Tuning a nanobody against human SPEG neighbor protein

The target was the Ig-like domain of human SPEG neighbor protein: PTKIQKGPDNTKARKGTTVTLTAEILGEPAPDVGWTKDGEDIEEDDRVFFEIGSTTTTLTIRRATPQDSGKYEVYVENSLGMDQSFARVD

Starting nanobody (numbered sequentially, not by an antibody scheme): QVQLVESGGALVQPGGSLRLSCAASGRTSSLNRIRWYRQAPGKEREWVAYIVLRFDVTLYEDSVKGRFTISRDDARNTVYLQMNSLKPEDTAVYYCAARDGPGRGSKTYWGQGTQVTVSS

Here is the predicted structure of the unmutated complex.
């Protein structure tokens, strides 16, 4: 089953900077990963995107704005289980 | 390809209860994550609770924990939100949304919303 071994940390963002949230993930089979902001799945573009590695996943927010503040969730799911973790960006 | 209809919204007094329904039709067998959201006038939409149908896992936003409960009726393709101990702060249009798979590339379907008003 899949798990989030370490969820992302709460982060304070300064306007115009790059913010990253990283989670450590486990699981075989390798899980599907999603990220949400305030309950809504993130629509990726060249400013806001996430990467999925074998042991981590990282959400990147370039050129942060006050509108990027909120409650972020990472969730993982494979055929054997699921997990989630939350962090705030201020 | 999937349609969601919320119902059950009403005017209630503080301390009262309501049960909202989110009925799904169309290609419902692939739906997995059903989320409830709410949006008060002039405010951003916020999630309230969700259920992951494959694993029967529920999760609630802190402000509603212990007061709100999600349940399901698979025969009716319906998810319910039981709202107890309602407060004026719970006043909002409530939406359900359903997602047909985990992760990147999945699609989210939205309902039109149902109004809940909590006031004396």

All structures and binding changes here were predicted by computer, not measured.

1. F55S+R99E+G103R changed three binder residues. F55 in CDR2 had rested on target E77, L80, G81 and M82, while in CDR3, R99 had salt-bridged target D41 and the G103 backbone had hydrogen-bonded to target Y75. The mutant was predicted to bind worse, so the starting design remained the baseline. It had no reliable pose, but losing the ring and placing an acid beside target D41 were both plausible costs.

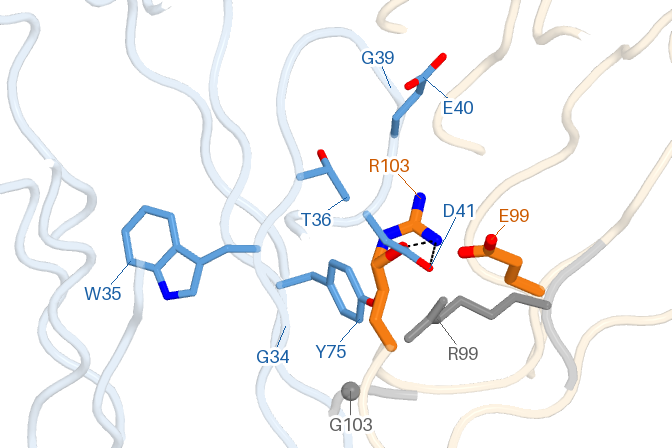
G103R and R99E near target D41 and Y75, with old side chains gray, new ones orange and target residues blue. Only one of the repeated predictions is pictured each time, with dashes for its possible hydrogen bonds; the discussion ignores those that don't recur across predictions.

2. S106A removed the hydroxyl from a CDR3 serine that had no consistent contact with the target. Predicted binding was essentially unchanged, and the serine was kept. Alanine made no lasting contact either, suggesting that the hydroxyl mattered little.

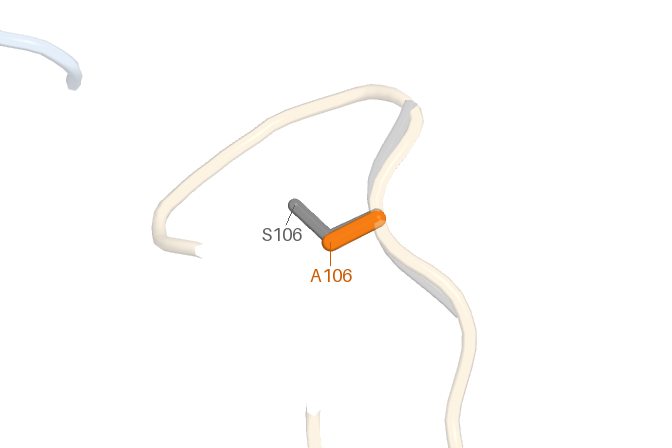
S106A, with no target residue near enough to draw.

3. R54L+R99L+P102L replaced two arginines, salt-bridged to target E77 and D41 respectively, and a CDR3 proline lying against target D32 and E77. The modelled interaction got much stronger, and this became the baseline. L54 only grazed target E77, L99 lay against target D41, and L102 kept the proline's partners while adding target Y75. Better nonpolar packing may have outweighed the lost salt bridges, though this mutant alone could not apportion the gain.

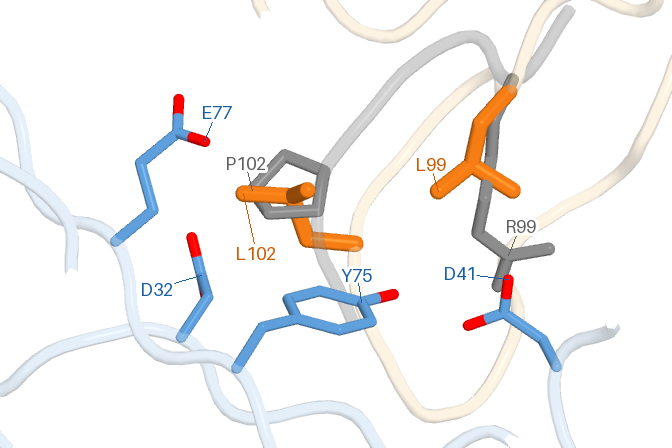
P102L and R99L beside target D32, D41, Y75 and E77.

4. In R33Y+G103S+S106R, the CDR1 arginine had leaned on target Y75 and paired with target E77, the glycine had bonded to that same tyrosine, and the serine had brushed target D41. This was a far poorer predicted binder and could not be placed with confidence. A lost charge pair or crowding around CDR3 could have been responsible.

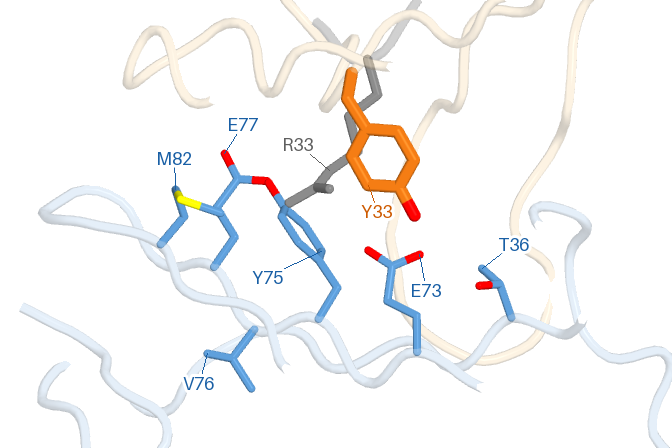
R33Y among target E73, Y75, E77 and M82.

5. V52Y+F55V+R104H altered two CDR2 residues that covered target M82, plus a CDR3 arginine that salt-bridged target E44 and both touched target F50 and hydrogen-bonded to its backbone. The combination was predicted to destabilize the complex greatly. No dependable structure emerged, and damage at either patch could have explained it.

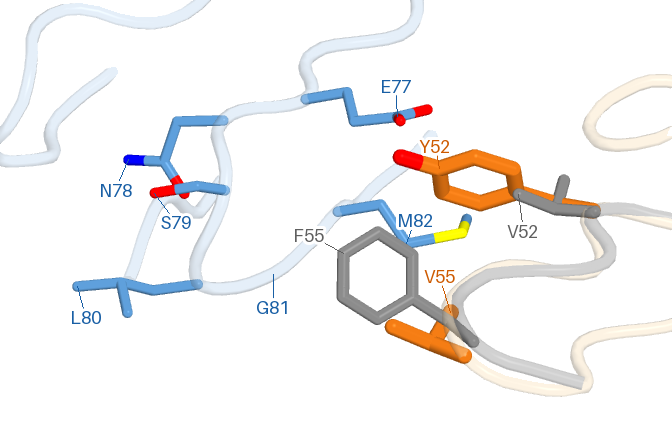
F55V and V52Y overlaid on the baseline pose, near target E77, L80 and M82.

6. Y50S shortened a CDR2 tyrosine that lay against target E73 and hydrogen-bonded to it. The modelled interaction became much weaker. Serine found no steady partner, and binder N32 and L59 lost their contacts with target E77 and F86, although binder F55 picked up target S79. The hydroxyl probably needed the ring's length to reach the acid.

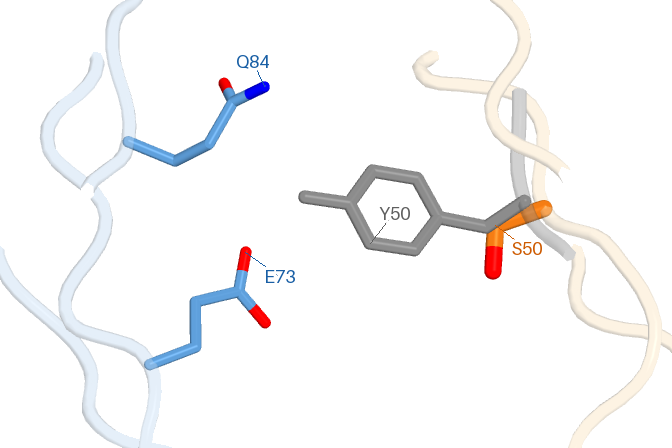
Y50S with target E73 and Q84.

7. R35N+F55H+L102F changed the CDR1 arginine paired with target D41, the ring over target L80 and M82, and the leucine on target Y75. Predicted binding was far worse. N35 scarcely reached target G39, H55 hydrogen-bonded to target E77 and G81 but left L80, and F102 added target V33. Binder R33 also switched its salt bridge from target E77 to E73. The new contacts apparently did not repay the disturbed charge pairing.

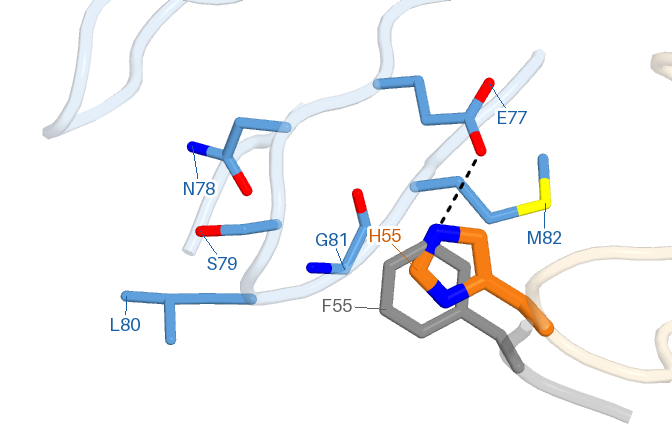
F55H against the target stretch from E77 to M82.

8. N32H replaced a CDR1 asparagine that hydrogen-bonded to target E77. The mutant was a better predicted binder and became the baseline, carrying the three leucines with it. H32 only skimmed target E77, and binder L99 eased away from target D41, so the contacts did not explain the gain.

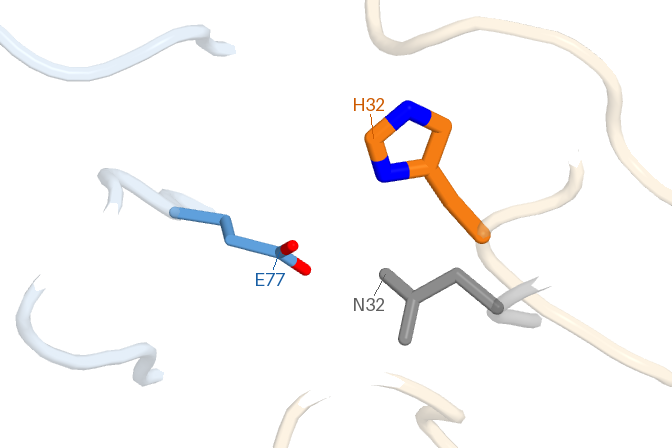
N32H next to target E77.

9. S106F put a large ring where serine had just grazed target D41. The modelled interaction weakened sharply, leaving no trustworthy pose. Since alanine had been tolerated, this part of CDR3 probably had room only for a small side chain.

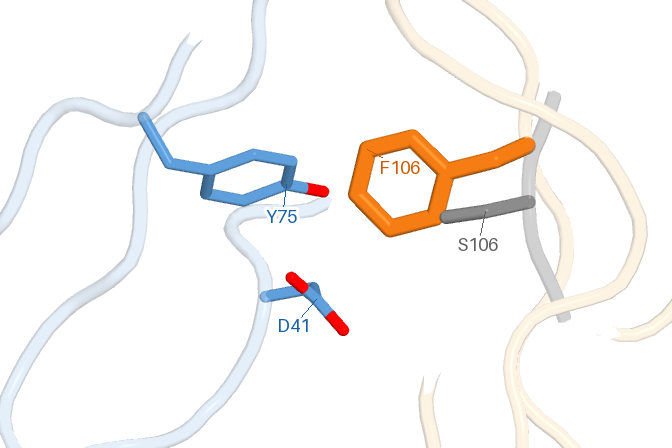
S106F near target D41 and Y75.

10. R104Y exchanged the arginine that held target E44 and F50. On its own it was predicted to destabilize the complex severely, and the binding geometry was uncertain. Tyrosine can pack against phenylalanine but cannot form a salt bridge, so the arginine's charge and reach were likely what counted.

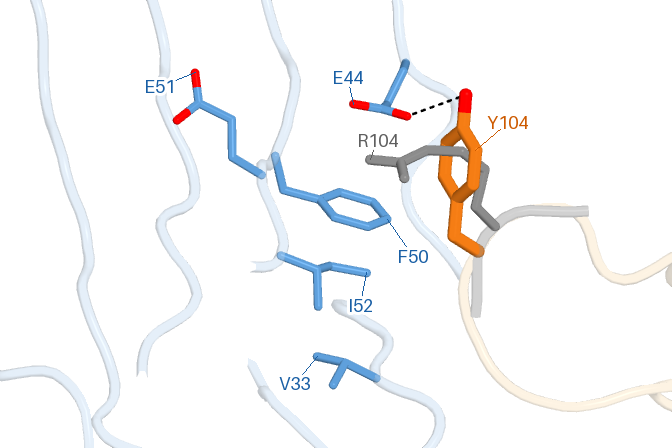
R104Y with target E44, F50 and I52.

11. L54I swapped in an isomer of a CDR2 leucine that lightly touched target E77, N78 and S79. The mutant was predicted to bind much worse. Isoleucine still brushed target E77, and the contacts offered little explanation. Branching closer to the backbone may have strained the loop.

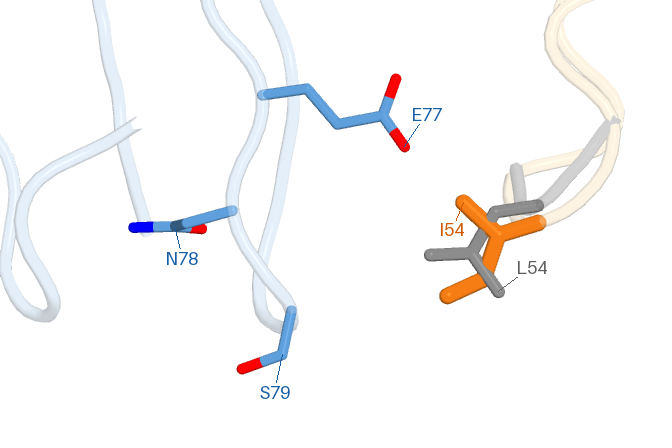
L54I beside target E77, N78 and S79.

12. L54I+F55Y+R104Q combined that swap with changes to the ring on target L80 and M82 and the arginine on target E44 and F50. It was a much poorer predicted binder. The pose shifted: I54 had no stable contact, Y55 hydrogen-bonded to target D32 and lay along target E77 to S79, and Q104 hardly reached target E44. Binder R35 and R45 lost their salt bridges to target D41 and E40, although other charge pairs formed. L54I alone might have sufficed for the loss.

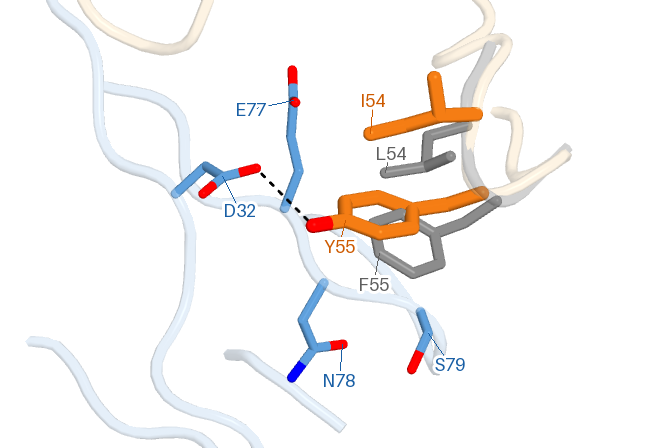
F55Y and L54I near target D32, E77, N78 and S79, with the baseline binder overlaid on the new pose.

13. F55G+V57A+R104Y trimmed two CDR2 side chains from target M82 and replaced the partner of target E44. The modelled interaction was far weaker, with no clear binding arrangement. R104Y had already been costly alone, so the effect of the trimming could not be separated.

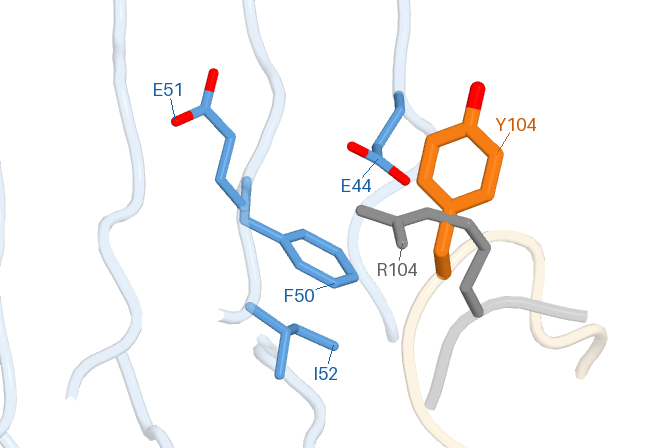
R104Y facing target E44, F50, E51 and I52.

14. F55T changed only the ring spanning target E77, L80, G81 and M82. Predicted binding became much worse, and no convincing pose was found. Threonine was probably too small and polar to cover this largely nonpolar turn.

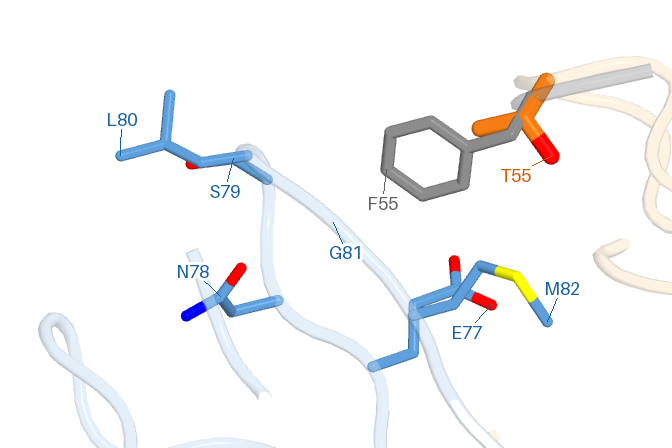
F55T superimposed on the baseline pose, beside target E77 through M82.

15. F55G+D100E+R104P removed that same ring, lengthened a CDR3 aspartate with no regular target contact, and replaced the arginine on target E44 and F50. The substitutions were predicted to destabilize the complex heavily. With no firm pose, the two lost side chains were the likeliest cause, and little could be learned about D100E.

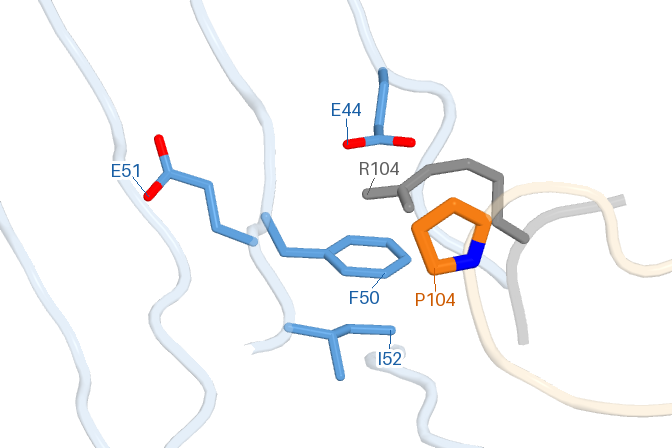
R104P near target E44 and F50.

16. R35I+Y50I+G103Y altered the binder's polar links to target D41, E73 and Y75, respectively. The result was a far poorer predicted binder whose placement was unresolved. Isoleucine side chains could supply neither the salt bridge nor the hydrogen bond, and tyrosine may not have fitted where glycine had sat.

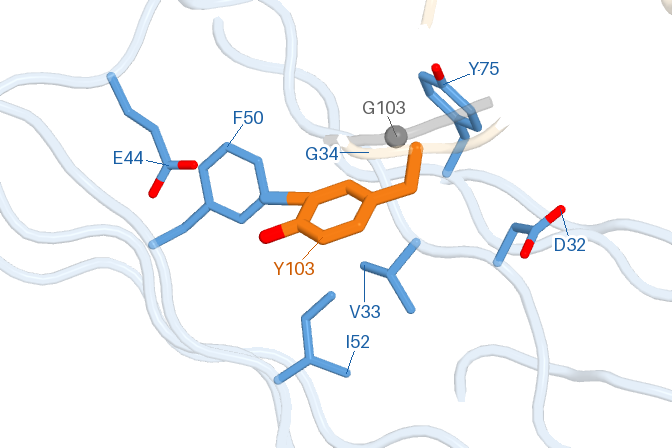
G103Y surrounded by target V33, G34, F50 and Y75.

17. L99Y enlarged a CDR3 leucine in marginal contact with target D41 and Y75. The modelled interaction got much weaker. Y99 pressed against target D41 and hydrogen-bonded to the target G39 backbone, a bond that binder Y37 lost. The pose moved, with binder R33 switching from target E77 to D41, and binder R35 from target D41 to E73. The bulky ring seemed to win its contacts at its neighbors' expense.

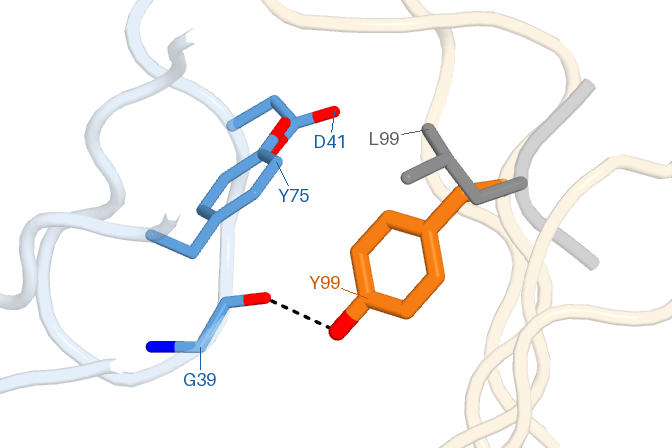
L99Y with target G39, D41 and Y75.

18. L102P restored the starting proline where leucine had lain across target D32, Y75 and E77. This mutant was predicted to bind far worse and lacked a reliable pose. The reversion suggested that L102 supplied an important part of the gain in mutant 3, perhaps by reaching target Y75 or freeing the loop backbone.

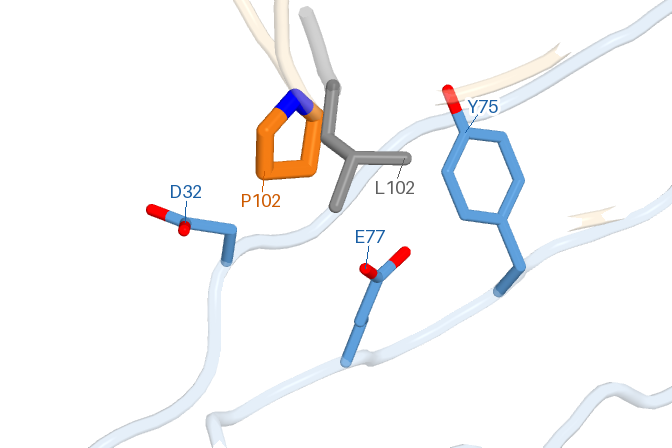
L102P beside target D32, Y75 and E77.

19. F55Y+L102H+G103V added a hydroxyl to the ring on target L80 and M82 and changed two CDR3 residues that engaged target Y75. The modelled interaction weakened greatly, and the new contacts could not be established. Extra polarity at two packing sites, or bulk in place of glycine, may have been to blame.

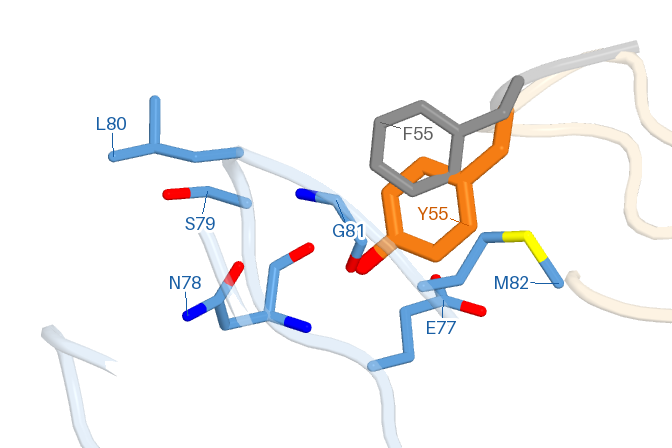
F55Y overlaid on the baseline pose, near target E77, L80, G81 and M82.

The best design was mutant 8, which carried N32H+R54L+R99L+P102L, had a confidently modelled interface and was predicted to bind far better than the start: QVQLVESGGALVQPGGSLRLSCAASGRTSSLHRIRWYRQAPGKEREWVAYIVLLFDVTLYEDSVKGRFTISRDDARNTVYLQMNSLKPEDTAVYYCAALDGLGRGSKTYWGQGTQVTVSS

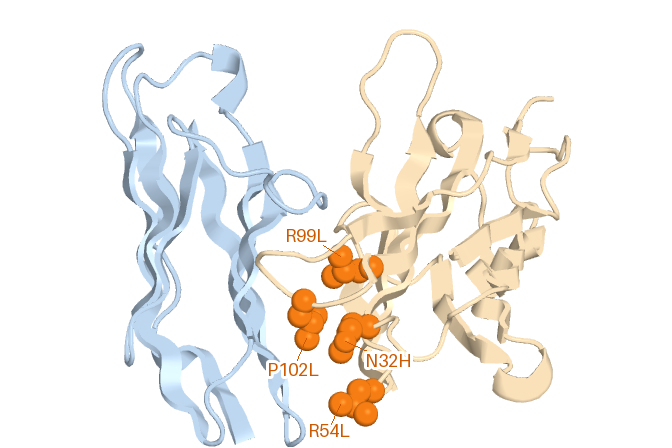
The whole final complex, with the target pale blue, the binder pale orange and the substituted side chains as orange spheres.

The predictions favored a binder that met this acidic surface with well-placed arginines: R33, R35, R45 and R104, paired with target E77, D41, E40 and E44, respectively. Only R104 was tested alone. Not every salt bridge was needed, since the best design had leucines at binder positions 54 and 99. It also benefited from histidine at 32, for unclear reasons.

Around those charges, the predictions favored binder F55 over the target's L80 to M82 turn, L102 against target Y75, and the long hydrogen-bonding side chain of Y50 at target E73. Binder V52, V57 and L59 added nonpolar cover over target M82, Q84 and F86, and framework Y37, W47 and W110 lined target G39 and E40, though none was varied alone. Binder G103 also looked worth keeping, with the same caveat.

The things to avoid in the binder were aromatic bulk at 99 or 106, isoleucine at 54, proline at 102, small side chains at 50 or 55, and loss of the arginine at 104. New hydrogen bonds did not rescue predicted binding when the existing salt bridges were rearranged along with them.